A phenylalanine on a helix of the target, a bacterial polymerase nucleotidyl transferase domain-containing protein, is the landmark of this site. Acidic helical residues lie to one side of it, and a largely hydrophobic patch to the other. The binder is a 114-residue nanobody, numbered sequentially along its chain rather than by an antibody scheme. All structures are computed, and every statement about binding is a prediction from a modeled interface, not a measurement.

Target sequence: MHPEILRHRDAIAALCRRFGVTRLEVFGSAARGDDFDPARSDVDLLVEFEPGSQRDFAALVEFEEALETVFGRKVDVLERHVLMASHNYIRRRSILADARPFYTETRHAA

Starting binder: QVQLVESGGGLVQAGGSLRLSCAASGSDLSKYRVGWYRQAPGKQRELVAAITSLGFIYYADSVKGRFTLSRDNAKNTVYLQMNSLKPEDTAVYYCNVYRRPSYWGQGTQVTVSS

Predicted complex (target, then binder):
Amino acid sequence: MHPEILRHRDAIAALCRRFGVTRLEVFGSAARGDDFDPARSDVDLLVEFEPGSQRDFAALVEFEEALETVFGRKVDVLERHVLMASHNYIRRRSILADARPFYTETRHAA
Amino acid sequence: QVQLVESGGGLVQAGGSLRLSCAASGSDLSKYRVGWYRQAPGKQRELVAAITSLGFIYYADSVKGRFTLSRDNAKNTVYLQMNSLKPEDTAVYYCNVYRRPSYWGQGTQVTVSS
């Protein structure tokens, strides 16, 4: 994973807690690190939200905008359940193969 | 400057179909999230369907199986095929291109009579 992405880990973790994210992964060039252009490359993220959370596309856009502020670049957020429902098996396999963990919620007693 | 023109709205009986179009100029729709939203009088604007910059398509639960979003890159146009229309689908339908800033069309009225 490219160092430019890693330096934001704590700020991103705070955003994930605020938005009810349980799992966030980086995929694409930012995850591979070898073909990422620090000046130009977008950050591609795979997200999973808390079960039972009401999530519409507007909430996803809000989360994406907050991430863009932290990373200082364009961010594309894809929900994991949308990826898993895709019939484009080649693209799905490629995204999953590239995906690297970035945030996982720490479970706490309710 | 980005301009979005919605068309294809109208009056239709329940069970009927309409096809909405959103034609864009000044922006390549294939590079951005493009969404269809609707707003009934006295209600908040709600997402109906969207295609992400990565090409994945989302639908609101209330329209899944009845509405189909598609994109024609050669015409720089996004469509919403609406089948099995219900009176609850009556609203102004808006096209949205998400970029900074977001761009909205003027809307097209869809009225479904019983």

Initially, binder Arg33, Leu47, Ala50 and Tyr58 surround that phenylalanine, target Phe57. In CDR2, Ser53 hydrogen-bonds to target Asp76, while Leu54 and Phe56 cover hydrophobic surface. Binder Arg33 and Arg100 form salt bridges with target Glu64 and Glu68, respectively. Each variant changes the best design so far, the incumbent, and is compared with it.

Once Y32W+A50Y is adopted, the binder is predicted to bind more tightly. In CDR1, Trp32 packs on target Lys74, where tyrosine had no steady contact. In CDR2, Tyr50 keeps alanine's contact with target Phe57 and adds a hydrogen bond to Glu79. The pose shifts, bringing binder Tyr37 onto target Phe57 as binder Tyr58 leaves it. Either larger ring could contribute, and both carry forward.

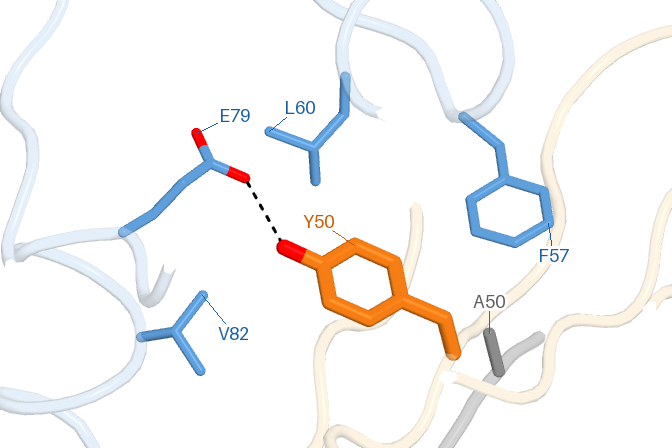
A50Y near target Phe57, Leu60 and Glu79, with the old side chain gray, the new one orange and target residues blue. In every panel, a dashed line is a polar contact in that particular model; the text counts only contacts that most of the models share.

G55V+F56V seems to diminish predicted affinity sharply, leaving no reliable pose. Binder Gly55 only grazed target Arg91, but Phe56 lay against Leu78, Leu83, Ser86, Arg91 and Ile95. Valine is probably too short to span that patch, and replacing glycine may also strain the loop.

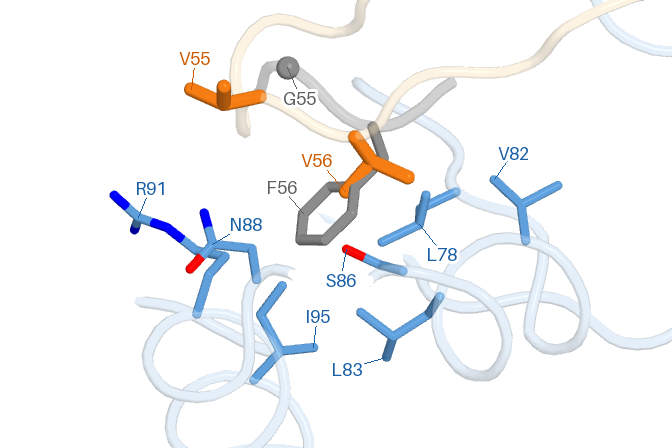
G55V+F56V near target Leu78, Leu83, Arg91 and Ile95.

Following N96Q+R99Q, modeled binding is enhanced, and this variant becomes the incumbent. Binder Asn96 hardly reached target Phe57, and neither Arg99 nor the new CDR3 glutamines hold a steady contact. A few contacts elsewhere lapse, so the interface does not explain the gain.

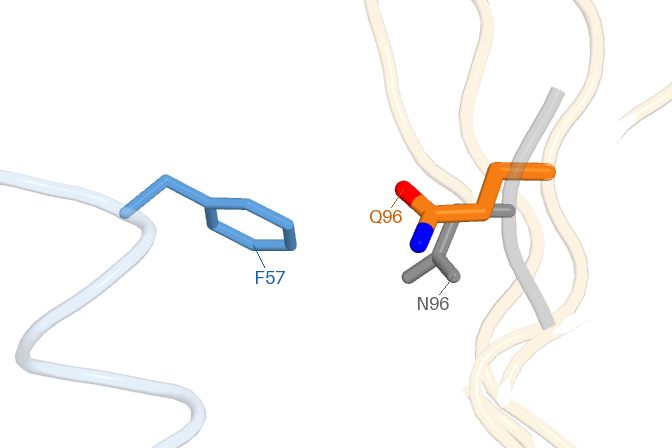
N96Q beside target Phe57.

As a result of R33P+Y98G, predicted affinity is gained. Pro33 still packs on target Phe57 but gives up arginine's salt bridge to Glu64 and hydrogen bond to the Val77 backbone. Gly98 largely abandons tyrosine's packing on target Phe57 and Val61. Meanwhile, binder Tyr37 gains hydrogen bonds to target Asp56 and the Ala58 backbone, and binder Tyr50 reaches target Leu60. Removing bulk may let the helix seat better. Both changes are kept.

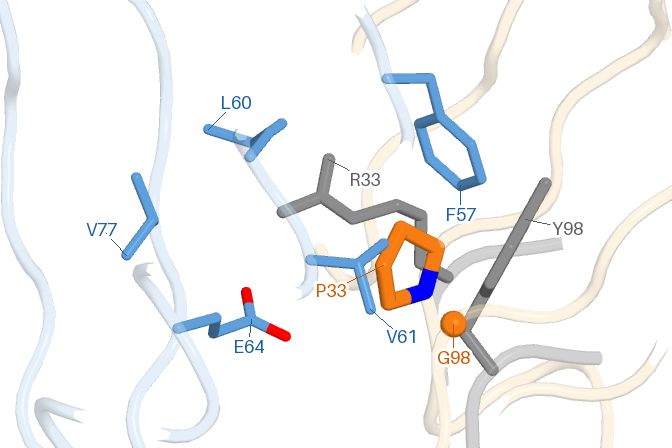
R33P+Y98G near target Phe57, Val61, Glu64 and Val77.

Should the binder carry L54Y+I57V, its affinity is expected to hold about steady. Tyr54 retains leucine's contacts with target Phe27, Asp76 and Arg91, adds packing on Asp44 and Leu78, and hydrogen-bonds to Asp44 and the Asp76 backbone. Binder position 57 only brushes target Val82 either way. The cost of shedding water from polar groups may offset the new bonds, and the incumbent stands.

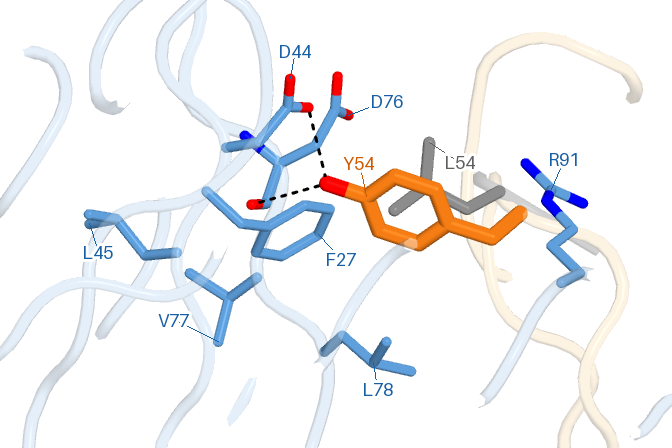
L54Y near target Phe27, Asp44, Asp76 and Leu78.

With L54S+Y58D, the binder is predicted to bind far more loosely, and no dependable pose emerges. Binder Leu54 packed on target Phe27 and Asp76, and binder Tyr58 on His81 and Val82. Small polar replacements would plausibly uncover both surfaces.

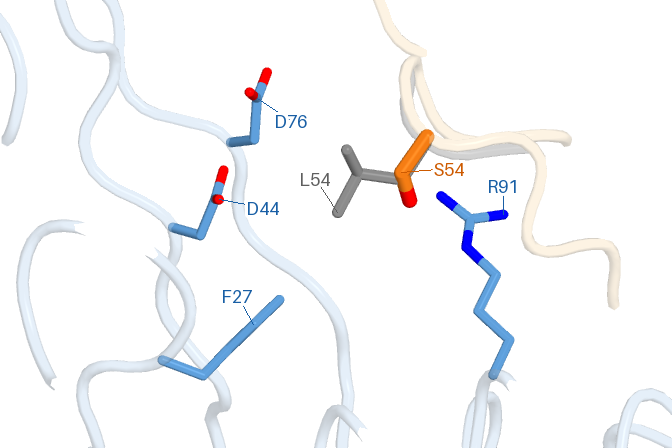
L54S laid onto the earlier design's pose, near target Phe27, Asp76 and Arg91.

Y58L+G98D appears to cut modeled affinity severely, again without a credible pose. Leucine removes the ring that rested on target His81 and Val82. Aspartate puts a negative charge where glycine skirted target Phe57, Val61 and the acidic Glu64. Either could be responsible.

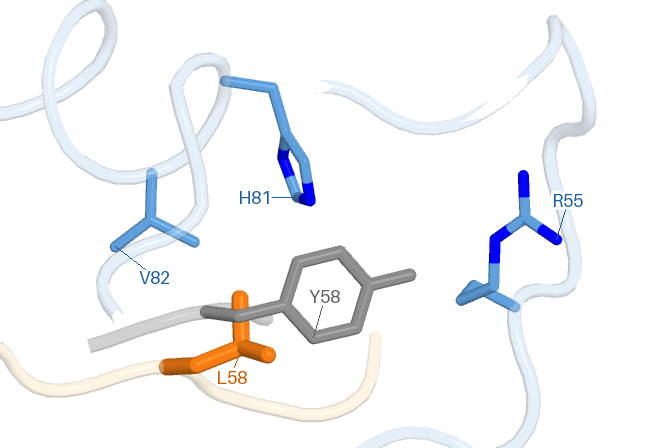
Y58L near target His81 and Val82.

Following I57Y+R100K, predicted binding is reduced. Binder Tyr57, like isoleucine, scarcely meets target Val82. Lys100 keeps packing on target Glu65 but loses arginine's salt bridges to Glu64 and Glu68. This is the likelier cause, since arginine's broad guanidinium group is better shaped to span neighboring carboxylates.

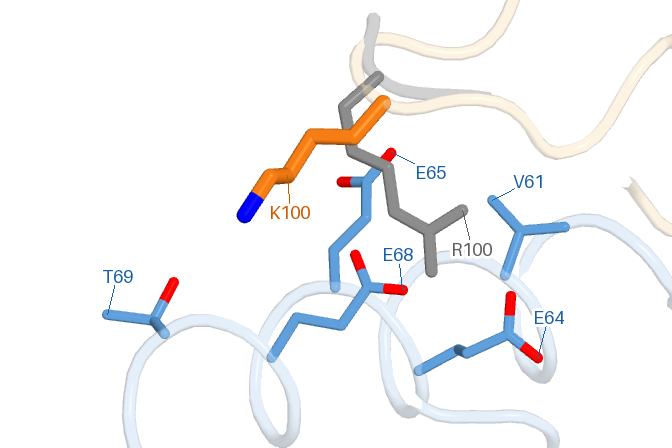
R100K near target Glu64, Glu65 and Glu68.

As a result of S53Y+F56G, much predicted affinity is lost, and the model cannot place the binder with confidence. Tyrosine may be too large for the position where serine bonded to target Asp76, while glycine leaves no side chain to cover the patch around target Leu78 and Ile95.

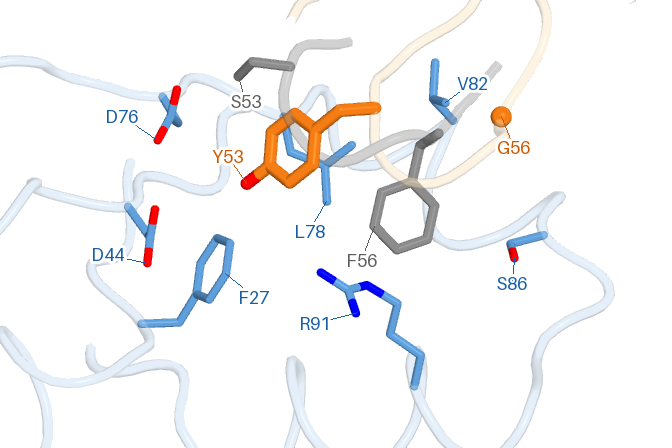
S53Y+F56G near target Asp76, Leu78 and Arg91.

Should the binder carry G98Y+R100K, its affinity is expected to fall steeply. The restored Tyr98 packs on target Phe57 and Val61, but binder Tyr37 loses its hydrogen bonds to target Asp56 and Ala58. Lys100 bridges to target Glu68 but no longer to Glu64. The drop exceeds that of the earlier lysine variant, suggesting that bulk at position 98 adds a penalty.

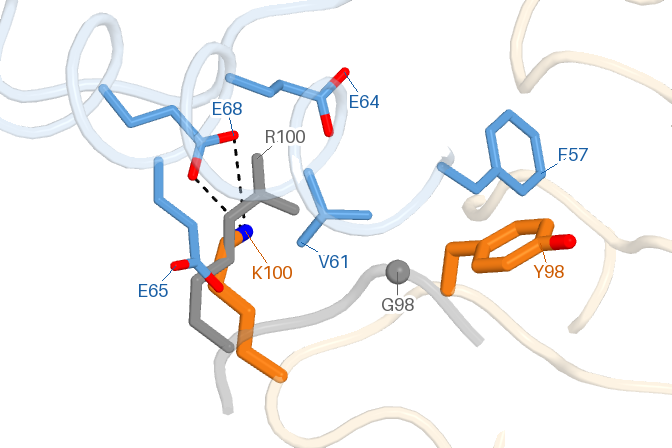
G98Y+R100K near target Phe57, Val61, Glu64 and Glu68.

Once V34T+G35A is adopted, the binder is computed to bind more tightly. Position 34 stays marginal to target Phe57, whereas Ala35 packs on the ring that glycine only grazed. The added methyl may fill a small gap, although the threonine's share is unknown. Binder Tyr37 loses its bond to the target Ala58 backbone, but the variant becomes the incumbent.

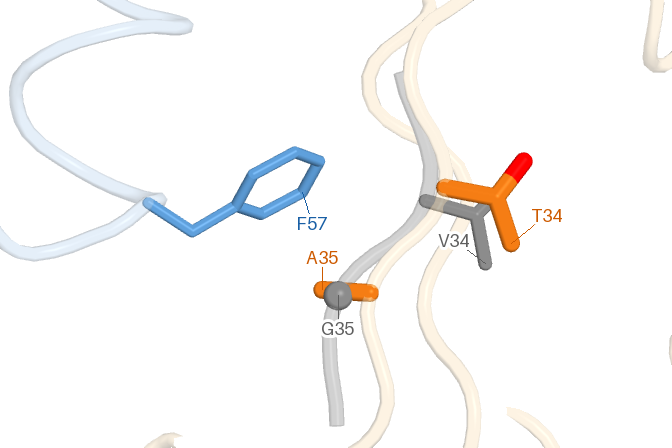
V34T+G35A beside target Phe57.

T52M+S53R seems to diminish predicted affinity greatly. Met52 packs on target Leu78, Glu79 and Val82, where threonine made little contact. Arg53 trades serine's hydrogen bond to target Asp76 for a salt bridge, but approaches the like-charged Lys74. Binder Lys31 loses its backbone bond to that lysine, and binder Arg100 leaves target Glu64. Repulsion and crowding probably outweigh the new contacts.

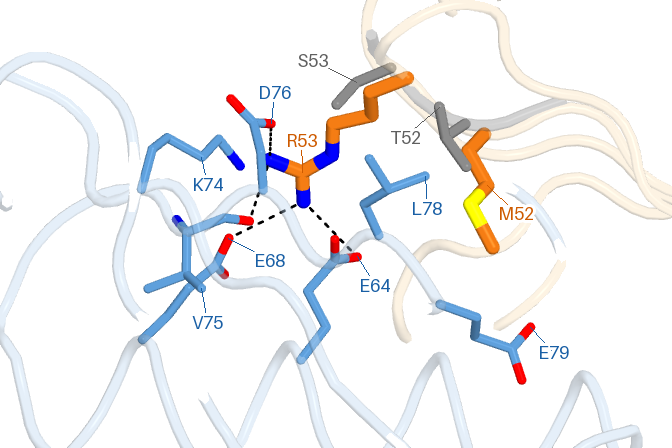
T52M+S53R near target Lys74, Asp76, Leu78 and Glu79.

Following A35W+S53A, modeled binding is much reduced. Trp35 reaches target Leu60 as well as Phe57, but binder Pro33 loses Phe57 and binder Tyr50 loses both, as though the indole displaces them. Ala53 also lacks the hydroxyl that bonded to target Asp76.

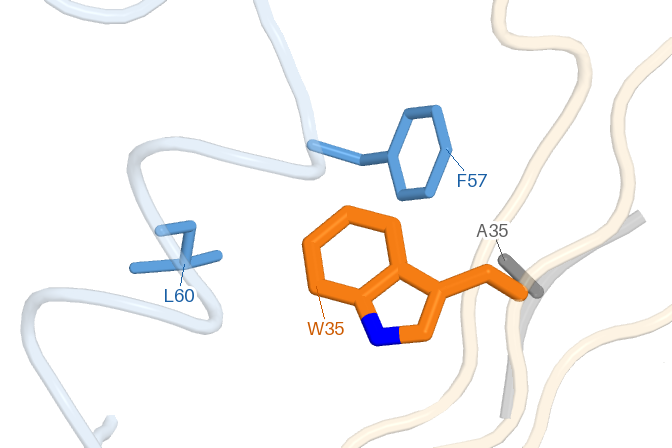
A35W against target Phe57 and Leu60.

As a result of A35S+Y58L, a large share of predicted affinity is lost. Ser35 still contacts target Phe57, though its hydroxyl may suit that nonpolar surface less than alanine's methyl does. Leu58 retains target Val82 but not His81, which the tyrosine ring also covered.

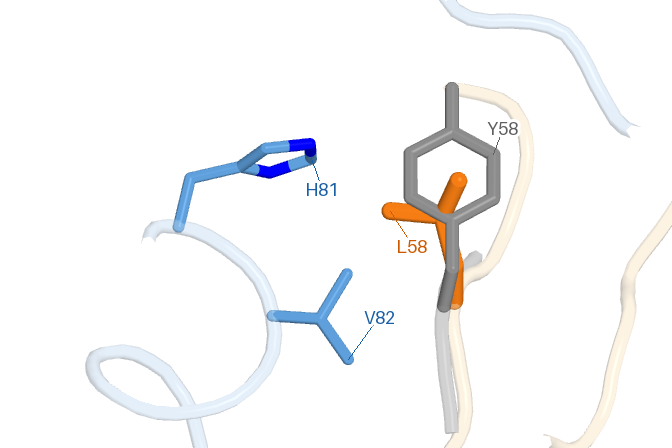
Y58L beside target His81 and Val82.

Should the binder carry S53N+Y58A, its affinity is expected to fall. Asn53 preserves the hydrogen bond to target Asp76 and adds packing there. Ala58 touches target Val82 but, like leucine, misses His81, which makes the absent ring the more likely cause.

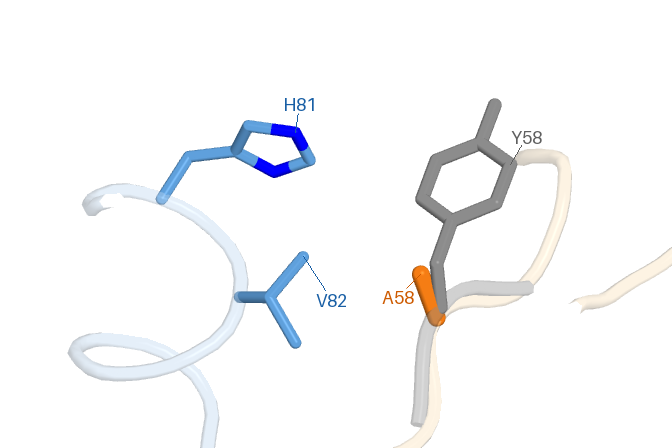
Y58A beside target His81 and Val82.

With F56Y+Y58F, the binder is predicted to bind more loosely. Tyr56 keeps phenylalanine's packing and adds a hydrogen bond to target Arg91, while Phe58 still covers target His81 and Val82. These contacts do not account for the decline, which cannot be assigned to either hydroxyl.

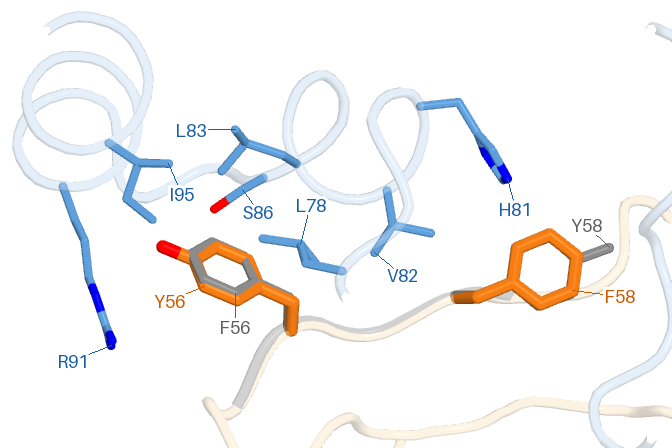
F56Y+Y58F near target Leu78, His81, Val82 and Arg91.

The best design overall carries Y32W+R33P+V34T+G35A+A50Y+N96Q+Y98G+R99Q. It is predicted to bind far better than the starting nanobody, through a confidently modeled interface.

Final binder: QVQLVESGGGLVQAGGSLRLSCAASGSDLSKWPTAWYRQAPGKQRELVAYITSLGFIYYADSVKGRFTLSRDNAKNTVYLQMNSLKPEDTAVYYCQVGQRPSYWGQGTQVTVSS

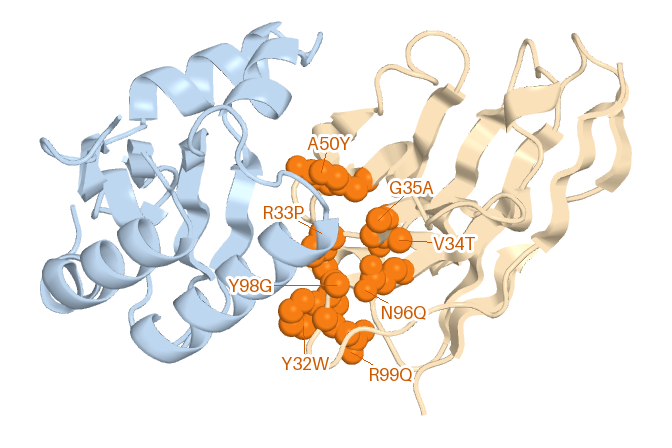
The whole final complex, with the target pale blue, the binder pale orange and side chains that differ from the start as orange spheres.

The predictions favor a close, uncrowded enclosure of target Phe57, formed by binder Pro33, Ala35, Tyr37, Leu47, Tyr50 and Gln96, with glycine at 98. Tyr50 also supplies a hydrogen bond to target Glu79. In CDR2, they favor a small hydrogen-bond donor at 53 for target Asp76, leucine or tyrosine at 54 against Phe27, phenylalanine at 56 on the Leu78, Leu83 and Ile95 patch, and tyrosine at 58 over His81 and Val82. Binder Trp32 suits the aliphatic stem of target Lys74, and binder Arg100 suits the acidic Glu64 and Glu68.

Because changes come in pairs, these preferences are inferences. The predictions argue against bulk at binder positions 35, 53 and 98, positive charge near target Lys74, loss of the rings at binder 56 and 58, and lysine at 100. Added contacts do not by themselves improve predicted binding, particularly when they displace existing ones.